# Minibinder design against a YbjN domain-containing protein

The target is a YbjN domain-containing protein from an Armatimonadota bacterium.

Target sequence: MVTEQTIEQYLQDLNISYERLEERLWRTGFRGDVKDIDMQIRLADSVLIVISPFINAPRKNRTGIYRRLLELNMDVMLAKFGIDSEGDVYLMTEVLTDNLAIEQFEQAVMSVASLHDQYYGQIVALMYSPVEEDEDAADLEAEE

Starting binder: METREEIIEKMAEEMFEKQQKYAKPILDQVKSEEEKQEVIASIKEFLREEAEDNYPFYILLNQ

Modelled complex:
Amino acid sequence: MVTEQTIEQYLQDLNISYERLEERLWRTGFRGDVKDIDMQIRLADSVLIVISPFINAPRKNRTGIYRRLLELNMDVMLAKFGIDSEGDVYLMTEVLTDNLAIEQFEQAVMSVASLHDQYYGQIVALMYSPVEEDEDAADLEAEE
Amino acid sequence: METREEIIEKMAEEMFEKQQKYAKPILDQVKSEEEKQEVIASIKEFLREEAEDNYPFYILLNQ
Repeated sequence: MVTEQTIEQYLQDLNISYERLEERLWRTGFRGDVKDIDMQIRLADSVLIVISPFINAPRKNRTGIYRRLLELNMDVMLAKFGIDSEGDVYLMTEVLTDNLAIEQFEQAVMSVASLHDQYYGQIVALMYSPVEEDEDAADLEAEE
Repeated sequence: METREEIIEKMAEEMFEKQQKYAKPILDQVKSEEEKQEVIASIKEFLREEAEDNYPFYILLNQ
């Protein structure tokens, strides 16, 4: 049976620093290229949830960004981008707790961290692509 | 002794430096220097907000 002690032992054996936020909830993270990777780990009854804040809700090219993230979901393995009610983007995975060994735990944590690091800078840059026609009529009015 | 605001500013500056390799191809497509500077300012503002949100975690990692 996977318990809080199991998860803490895995973190310790992997030399991953962590902070216990509350029962069944830990905070950890990693140095990243552009942005350091904040991560929370939650142990529910049947699943372990690994989730990382990715970017705040885009102020520009929101439709393009969310489309790109959905496209990435088809390419990335064992993780997904999602949004909350505010439109803030998260990267997460869930793993069944049945027979959860250290290898699956490590894979979940490192997959979320590495994918975050791999895509963060690209997605922020896409937000500011000079495609510009995102607004609308105001720009059209100035042209012949 | 650094204040919270000074730390967040430092975080945002470091993030922008690292972001430049991704921003450069985008900025190279911008026609005017004025528009380029507006895009740069927008990126810096976004990254400052990202740094502010990440501040509690940054403190944990570095202190």

All structures and binding outcomes here are computed, not measured.

## K18->N, F46->T and E50->Q

Introduced together, K18->N, F46->T and E50->Q are predicted to impair binding. In the binder's second helix, F46 lies against target I55, V124 and M127; threonine trades this for a hydrogen bond to target Y128. Glutamine at 50 still bonds to target Y120 but loses the salt bridge to K35 and the hydrogen bonds to N56. In the first helix, N18 gains hydrogen bonds to the target backbone at D33 and V34. These new bonds probably cannot repay the lost packing and charge pairing. The starting design remains the incumbent.

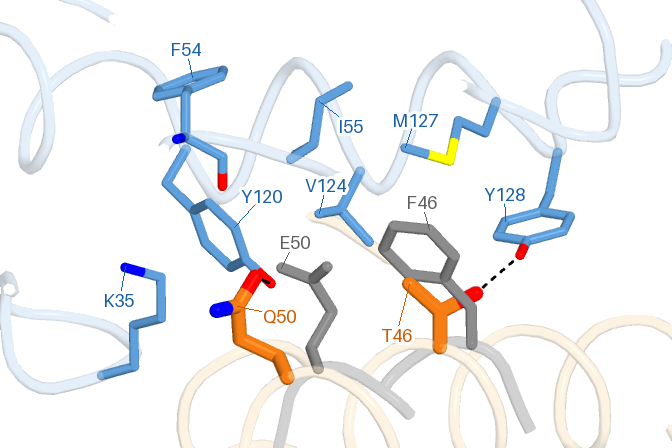
E50->Q and F46->T near target K35, I55, Y120 and M127, with old side chains gray, new ones orange and target residues blue. These views use one predicted model apiece and draw its polar contacts as dashes; the text follows the consensus of the predictions, so the two can differ.

## N54->A

The modelled interface after N54->A is plausibly less stable. Binder N54, in the second helix, rests against target K35 and hydrogen-bonds to the backbone of D36. Alanine is short and nonpolar and keeps no lasting contact, which likely explains the loss. The replacement is dropped.

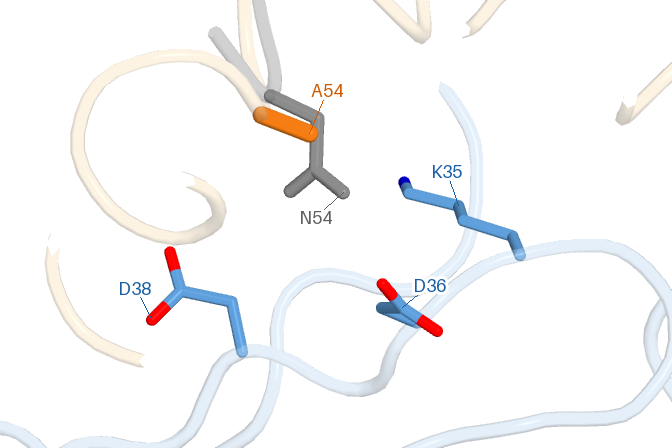
N54->A beside target K35, D36 and D38.

## I43->F

Taken on its own, I43->F appears to disfavor binding in the prediction. Isoleucine meets target Y128, and the ring also reaches V124 and A125. However, the binder's first helix loses contacts from K18 to target D33 and from Q29 to target P130. The added bulk may shift how the binder sits, and I43 stays.

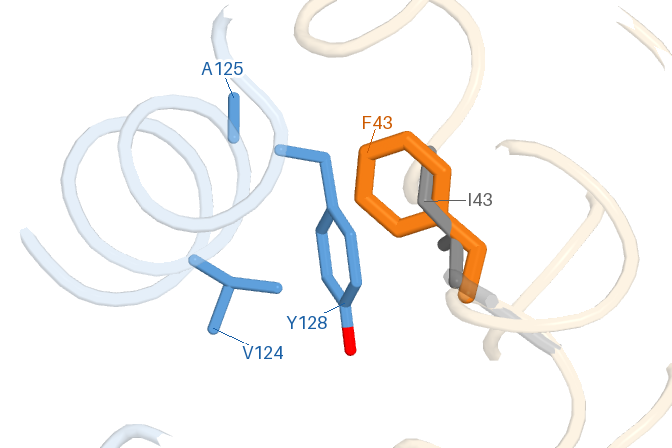
I43->F beside target V124, A125 and Y128.

## V39->F, S42->W and F57->E

Predicted binding after V39->F, S42->W and F57->E is worse than that of the incumbent. F39 reaches target Y128 and P130, while W42 leaves Y128 for R59 and K60. Binder F57 spans target T28, G29 and D36 through D38; glutamate gives up most of this surface and pairs with R27, at the price of sitting near the negative D38. Binder E50 also loses its salt bridge to target K35. Repulsion and lost packing are plausible causes, though no replacement is isolated. None is kept.

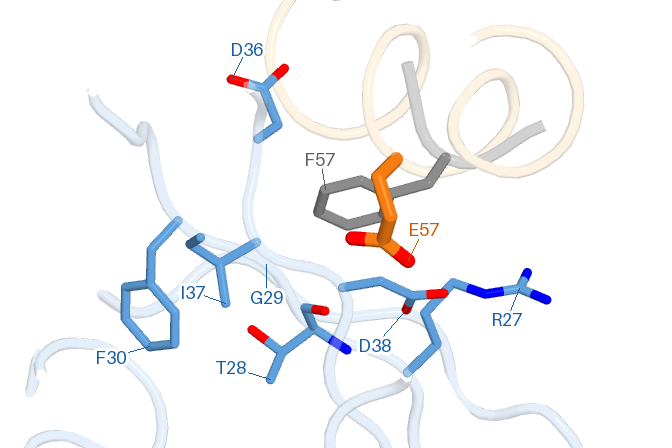
F57->E among target R27, T28, G29 and D36 through D38.

## L60->F

Taken alone, the L60->F candidate may well bind more tightly than the incumbent, according to the prediction. Near the binder's C-terminus, leucine contacts target strand residues E19 and R27. Phenylalanine retains both and adds Y18 and T28, suggesting that a broad, flat ring covers this surface better. This candidate becomes the incumbent.

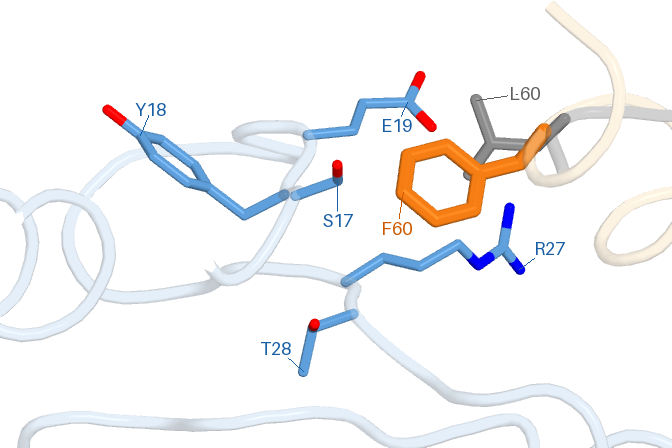
L60->F beside target Y18, E19, R27 and T28.

## S42->D

Computed for S42->D: essentially unaltered binding. Aspartate stays against target Y128, loses a backbone-mediated hydrogen bond to it, and forms a salt bridge with target loop residue K60. The exchange may simply balance out, and the incumbent is unchanged.

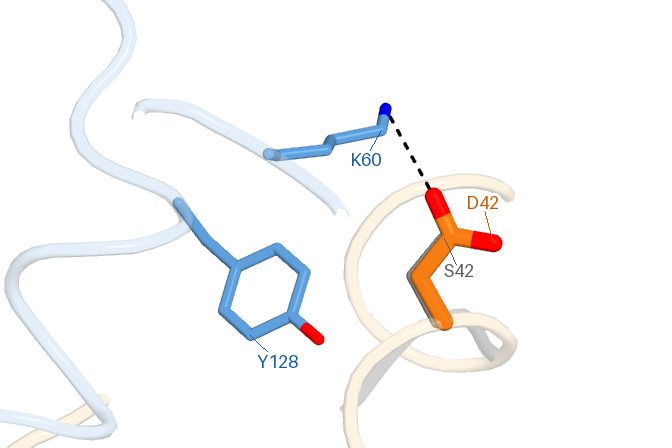
S42->D beside target K60 and Y128.

## Q19->F

Introduced into the binder's first helix, Q19->F has no clear predicted effect on binding. Glutamine contacts target G121 and V124 and hydrogen-bonds to the G121 backbone. Phenylalanine cannot make that bond but extends to target V34 and A125, so added nonpolar contact seems to offset it. Q19 stays.

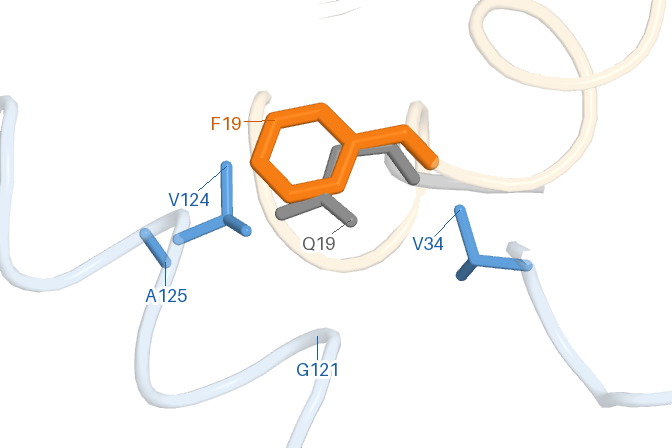
Q19->F among target V34, G121, V124 and A125.

## S42->E, F46->K and P56->Q

After S42->E, F46->K and P56->Q, the computed interface is plausibly less stable. E42 pairs with target K60, as aspartate did. K46 still reaches target I55 and M127 but loses V124 and bonds to the N56 backbone, while binder E50 loses a hydrogen bond to N56. Binder P56 only grazes target R27, and glutamine has no lasting contact. A charge in place of the ring on a hydrophobic patch is the likeliest cost, though it is not tested separately. The candidate is set aside.

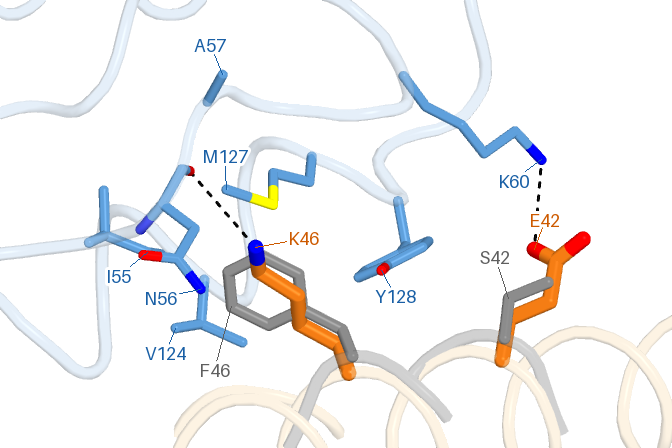
F46->K and S42->E near target I55, N56, K60, V124 and M127.

## I26->V, S42->D and F57->L

Taken together, I26->V, S42->D and F57->L appear to favor binding in the model. V26, in the first helix, keeps target Y128 and S129 and adds A125. D42 contacts Y128, this time without the K60 salt bridge. L57 holds target D36 through D38 but releases R27 through G29, while binder L61 gains contact with target G29 and a backbone hydrogen bond to R31. The smaller residue at 57 may let the helix end settle closer. Since S42->D alone is neutral, the gain probably involves the other replacements or the combination. All three enter the new incumbent.

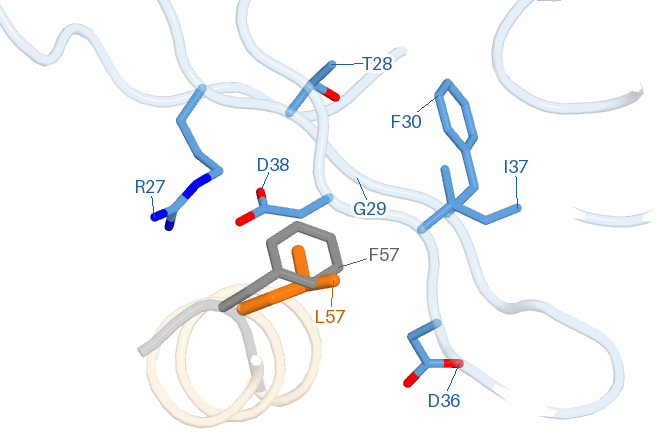
F57->L beside target R27 through F30 and D36 through D38.

## Q19->N, L57->I and L61->Y

With Q19->N, L57->I and L61->Y, predicted binding is worse than the incumbent's. The shorter N19 leaves target G121 and V124 for V34. I57 shifts from target D36 and I37 toward R27 and G29. Y61 bonds to the target backbone at G29 but gives up R31 and D36, and binder F46 loses target V124. With losses along both helices, the cause cannot be assigned. Nothing is carried forward.

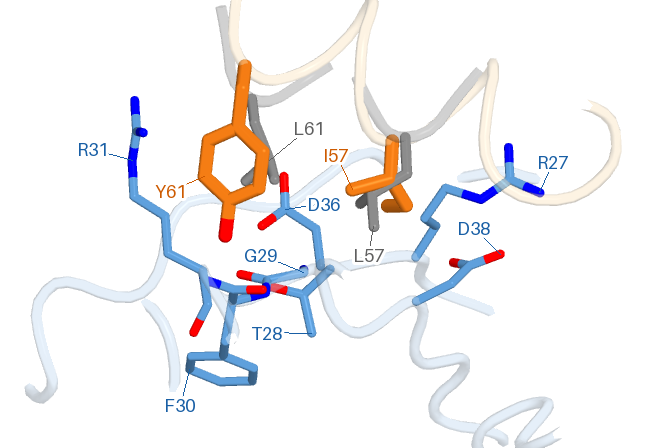
L57->I and L61->Y near target R27, G29, R31, D36 and D38.

## E49->M

By prediction, the E49->M candidate may well bind as tightly as the incumbent. Binder E49, salt-bridged to target R59 in the starting design, now only brushes N56 and R59, and methionine just skims N56. There seems to be little here to lose or gain, and E49 stays.

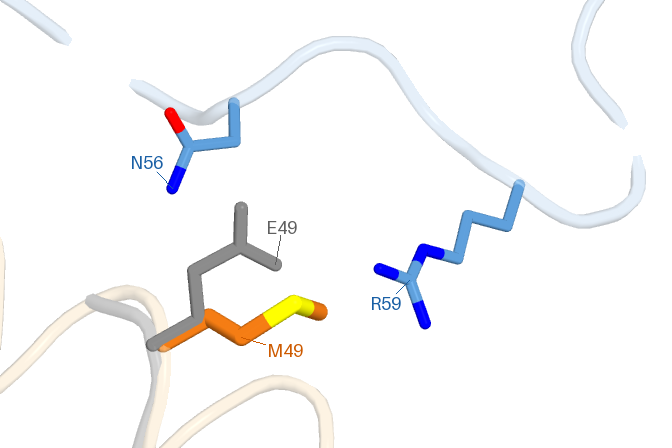
E49->M near target N56 and R59.

## F60->Y

Computed for F60->Y: about the same binding. Tyrosine preserves the ring's contacts with target Y18, E19 and T28 and adds hydrogen bonds to S17 and the backbone of S17 and Y18. Those bonds may only compensate for the ones the hydroxyl would make with water. Binder F60 is retained.

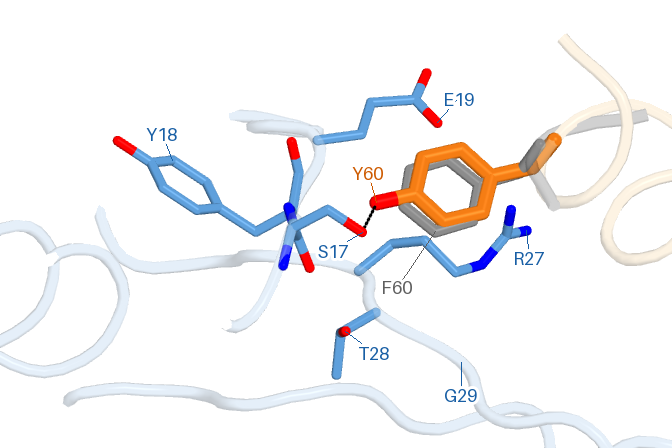
F60->Y beside target S17, Y18, E19 and T28.

## Q19->N, E49->D and L57->F

In this binder, the combination of Q19->N, E49->D and L57->F is predicted to impair binding. N19 again abandons target G121 and V124, while D49 forms a salt bridge with target R59. F57 regains target R27 through G29, but binder L61 loses G29 and its backbone bond to R31. This mirrors the earlier change to leucine and suggests that a ring at 57 competes with L61, although N19 could equally be responsible. The incumbent stands.

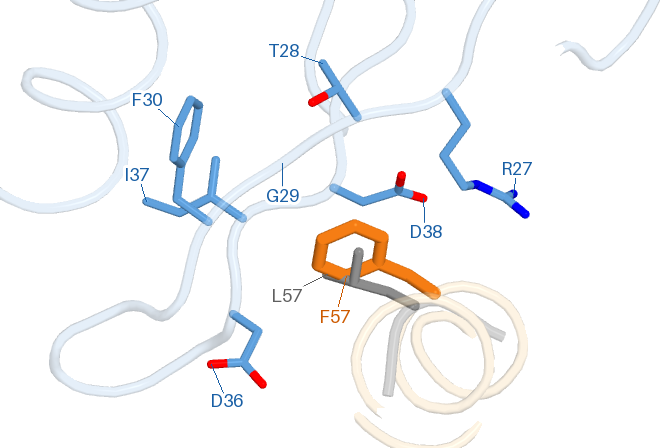
L57->F beside target R27 through F30 and D36 through D38.

## D42->N, I43->R and N62->A

The predicted interface after D42->N, I43->R and N62->A is plausibly less stable. N42 and R43 both still meet target Y128. Alanine removes the hydrogen bond from binder N62 to target R31, and L61 loses its backbone bond there too. Binder Q19 also loses packing against target G121, as does Q29 against P130. A looser hold on R31 may contribute, as may a charge at the formerly nonpolar position 43. None is adopted.

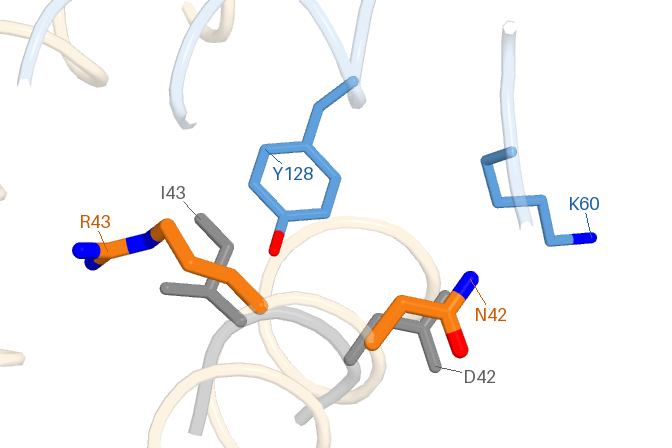
D42->N and I43->R near target K60 and Y128.

## K18->R, V39->I and L57->V

As a set, K18->R, V39->I and L57->V appear binding-neutral in the model. The first two conserve both chemistry and contacts, R18 with target D33 and V34, and I39 with target Y128. V57 keeps only target D38, while binder L61 adds target F30. Broad coverage from position 57 therefore seems dispensable in this setting. The incumbent is kept.

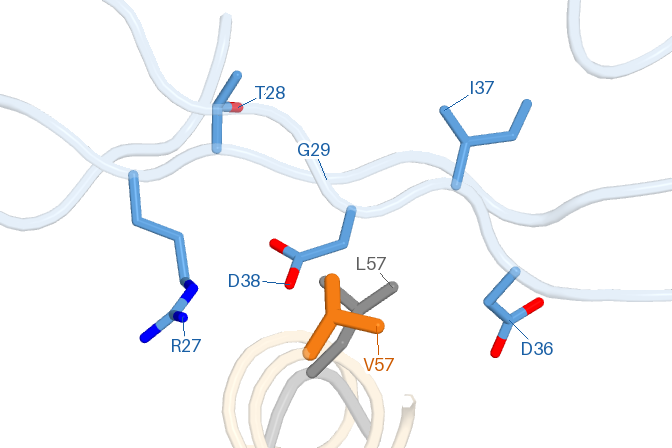
L57->V near target D36, I37 and D38.

## Y22->M, A23->L and F46->R

Predicted binding after Y22->M, A23->L and F46->R is far worse than that of the incumbent. Methionine lacks the hydroxyl that bonds binder Y22 to target D33, and it also loses V34. Position 23 only grazes target A125 with either residue. R46 keeps target M127 but loses I55 and V124. Nearby, binder K21 loses its salt bridge to target D33, and E50 its hydrogen bonds to target N56. Removing an aromatic anchor from each helix probably disrupts the polar contacts around them, though the shares are unknown. The candidate is dropped.

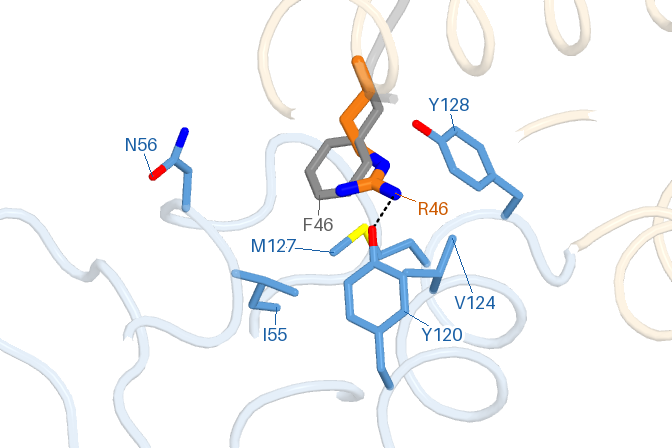
F46->R among target I55, N56, V124 and M127.

## The resulting design

The best design carries I26->V, S42->D, F57->L and L60->F. It is predicted to bind better than the start, and its interface is modelled with confidence.

Final binder: METREEIIEKMAEEMFEKQQKYAKPVLDQVKSEEEKQEVIADIKEFLREEAEDNYPLYIFLNQ

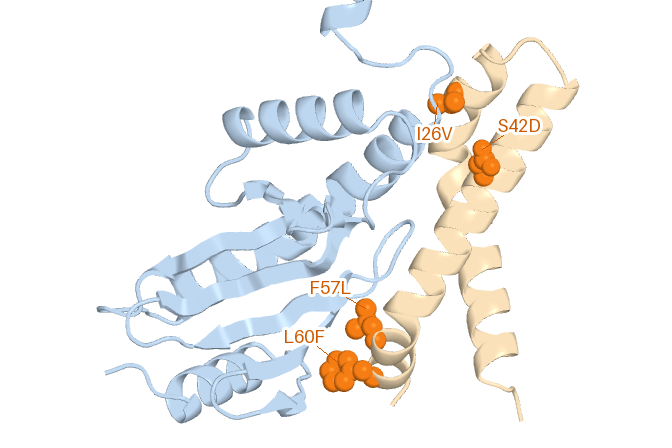
The final complex, with the target pale blue, the binder pale orange and side chains that differ from the start as orange spheres.

## What the target wants

The predictions favor keeping the binder's aromatic anchors: F46 on the hydrophobic patch of target I55, V124 and M127, and Y22 between target D33, V34 and G121. Around them, they favor E50 engaging target K35, N56 and Y120, K21 pairing with target D33, and N62 bonding to target R31. These positions change only in groups or not at all, so the evidence is indirect. Single replacements support N54, which bonds to the target's D36 backbone, and an aromatic ring, phenylalanine or tyrosine, at binder position 60.

The best-predicted designs have modest aliphatic residues at binder positions 26 and 43 beside target Y128, and leucine or valine at 57 with L61 nearby. Position 19 tolerates glutamine or phenylalanine, 42 serine or aspartate, and 49 glutamate or methionine.

The predictions disfavor alanine at 54 and a bulky ring at 43. Polar or charged residues at 46, asparagine at 19 and glutamate at 57 occur only in candidates predicted to bind worse. An added salt bridge or hydrogen bond at the rim does not by itself improve predicted binding in these candidates.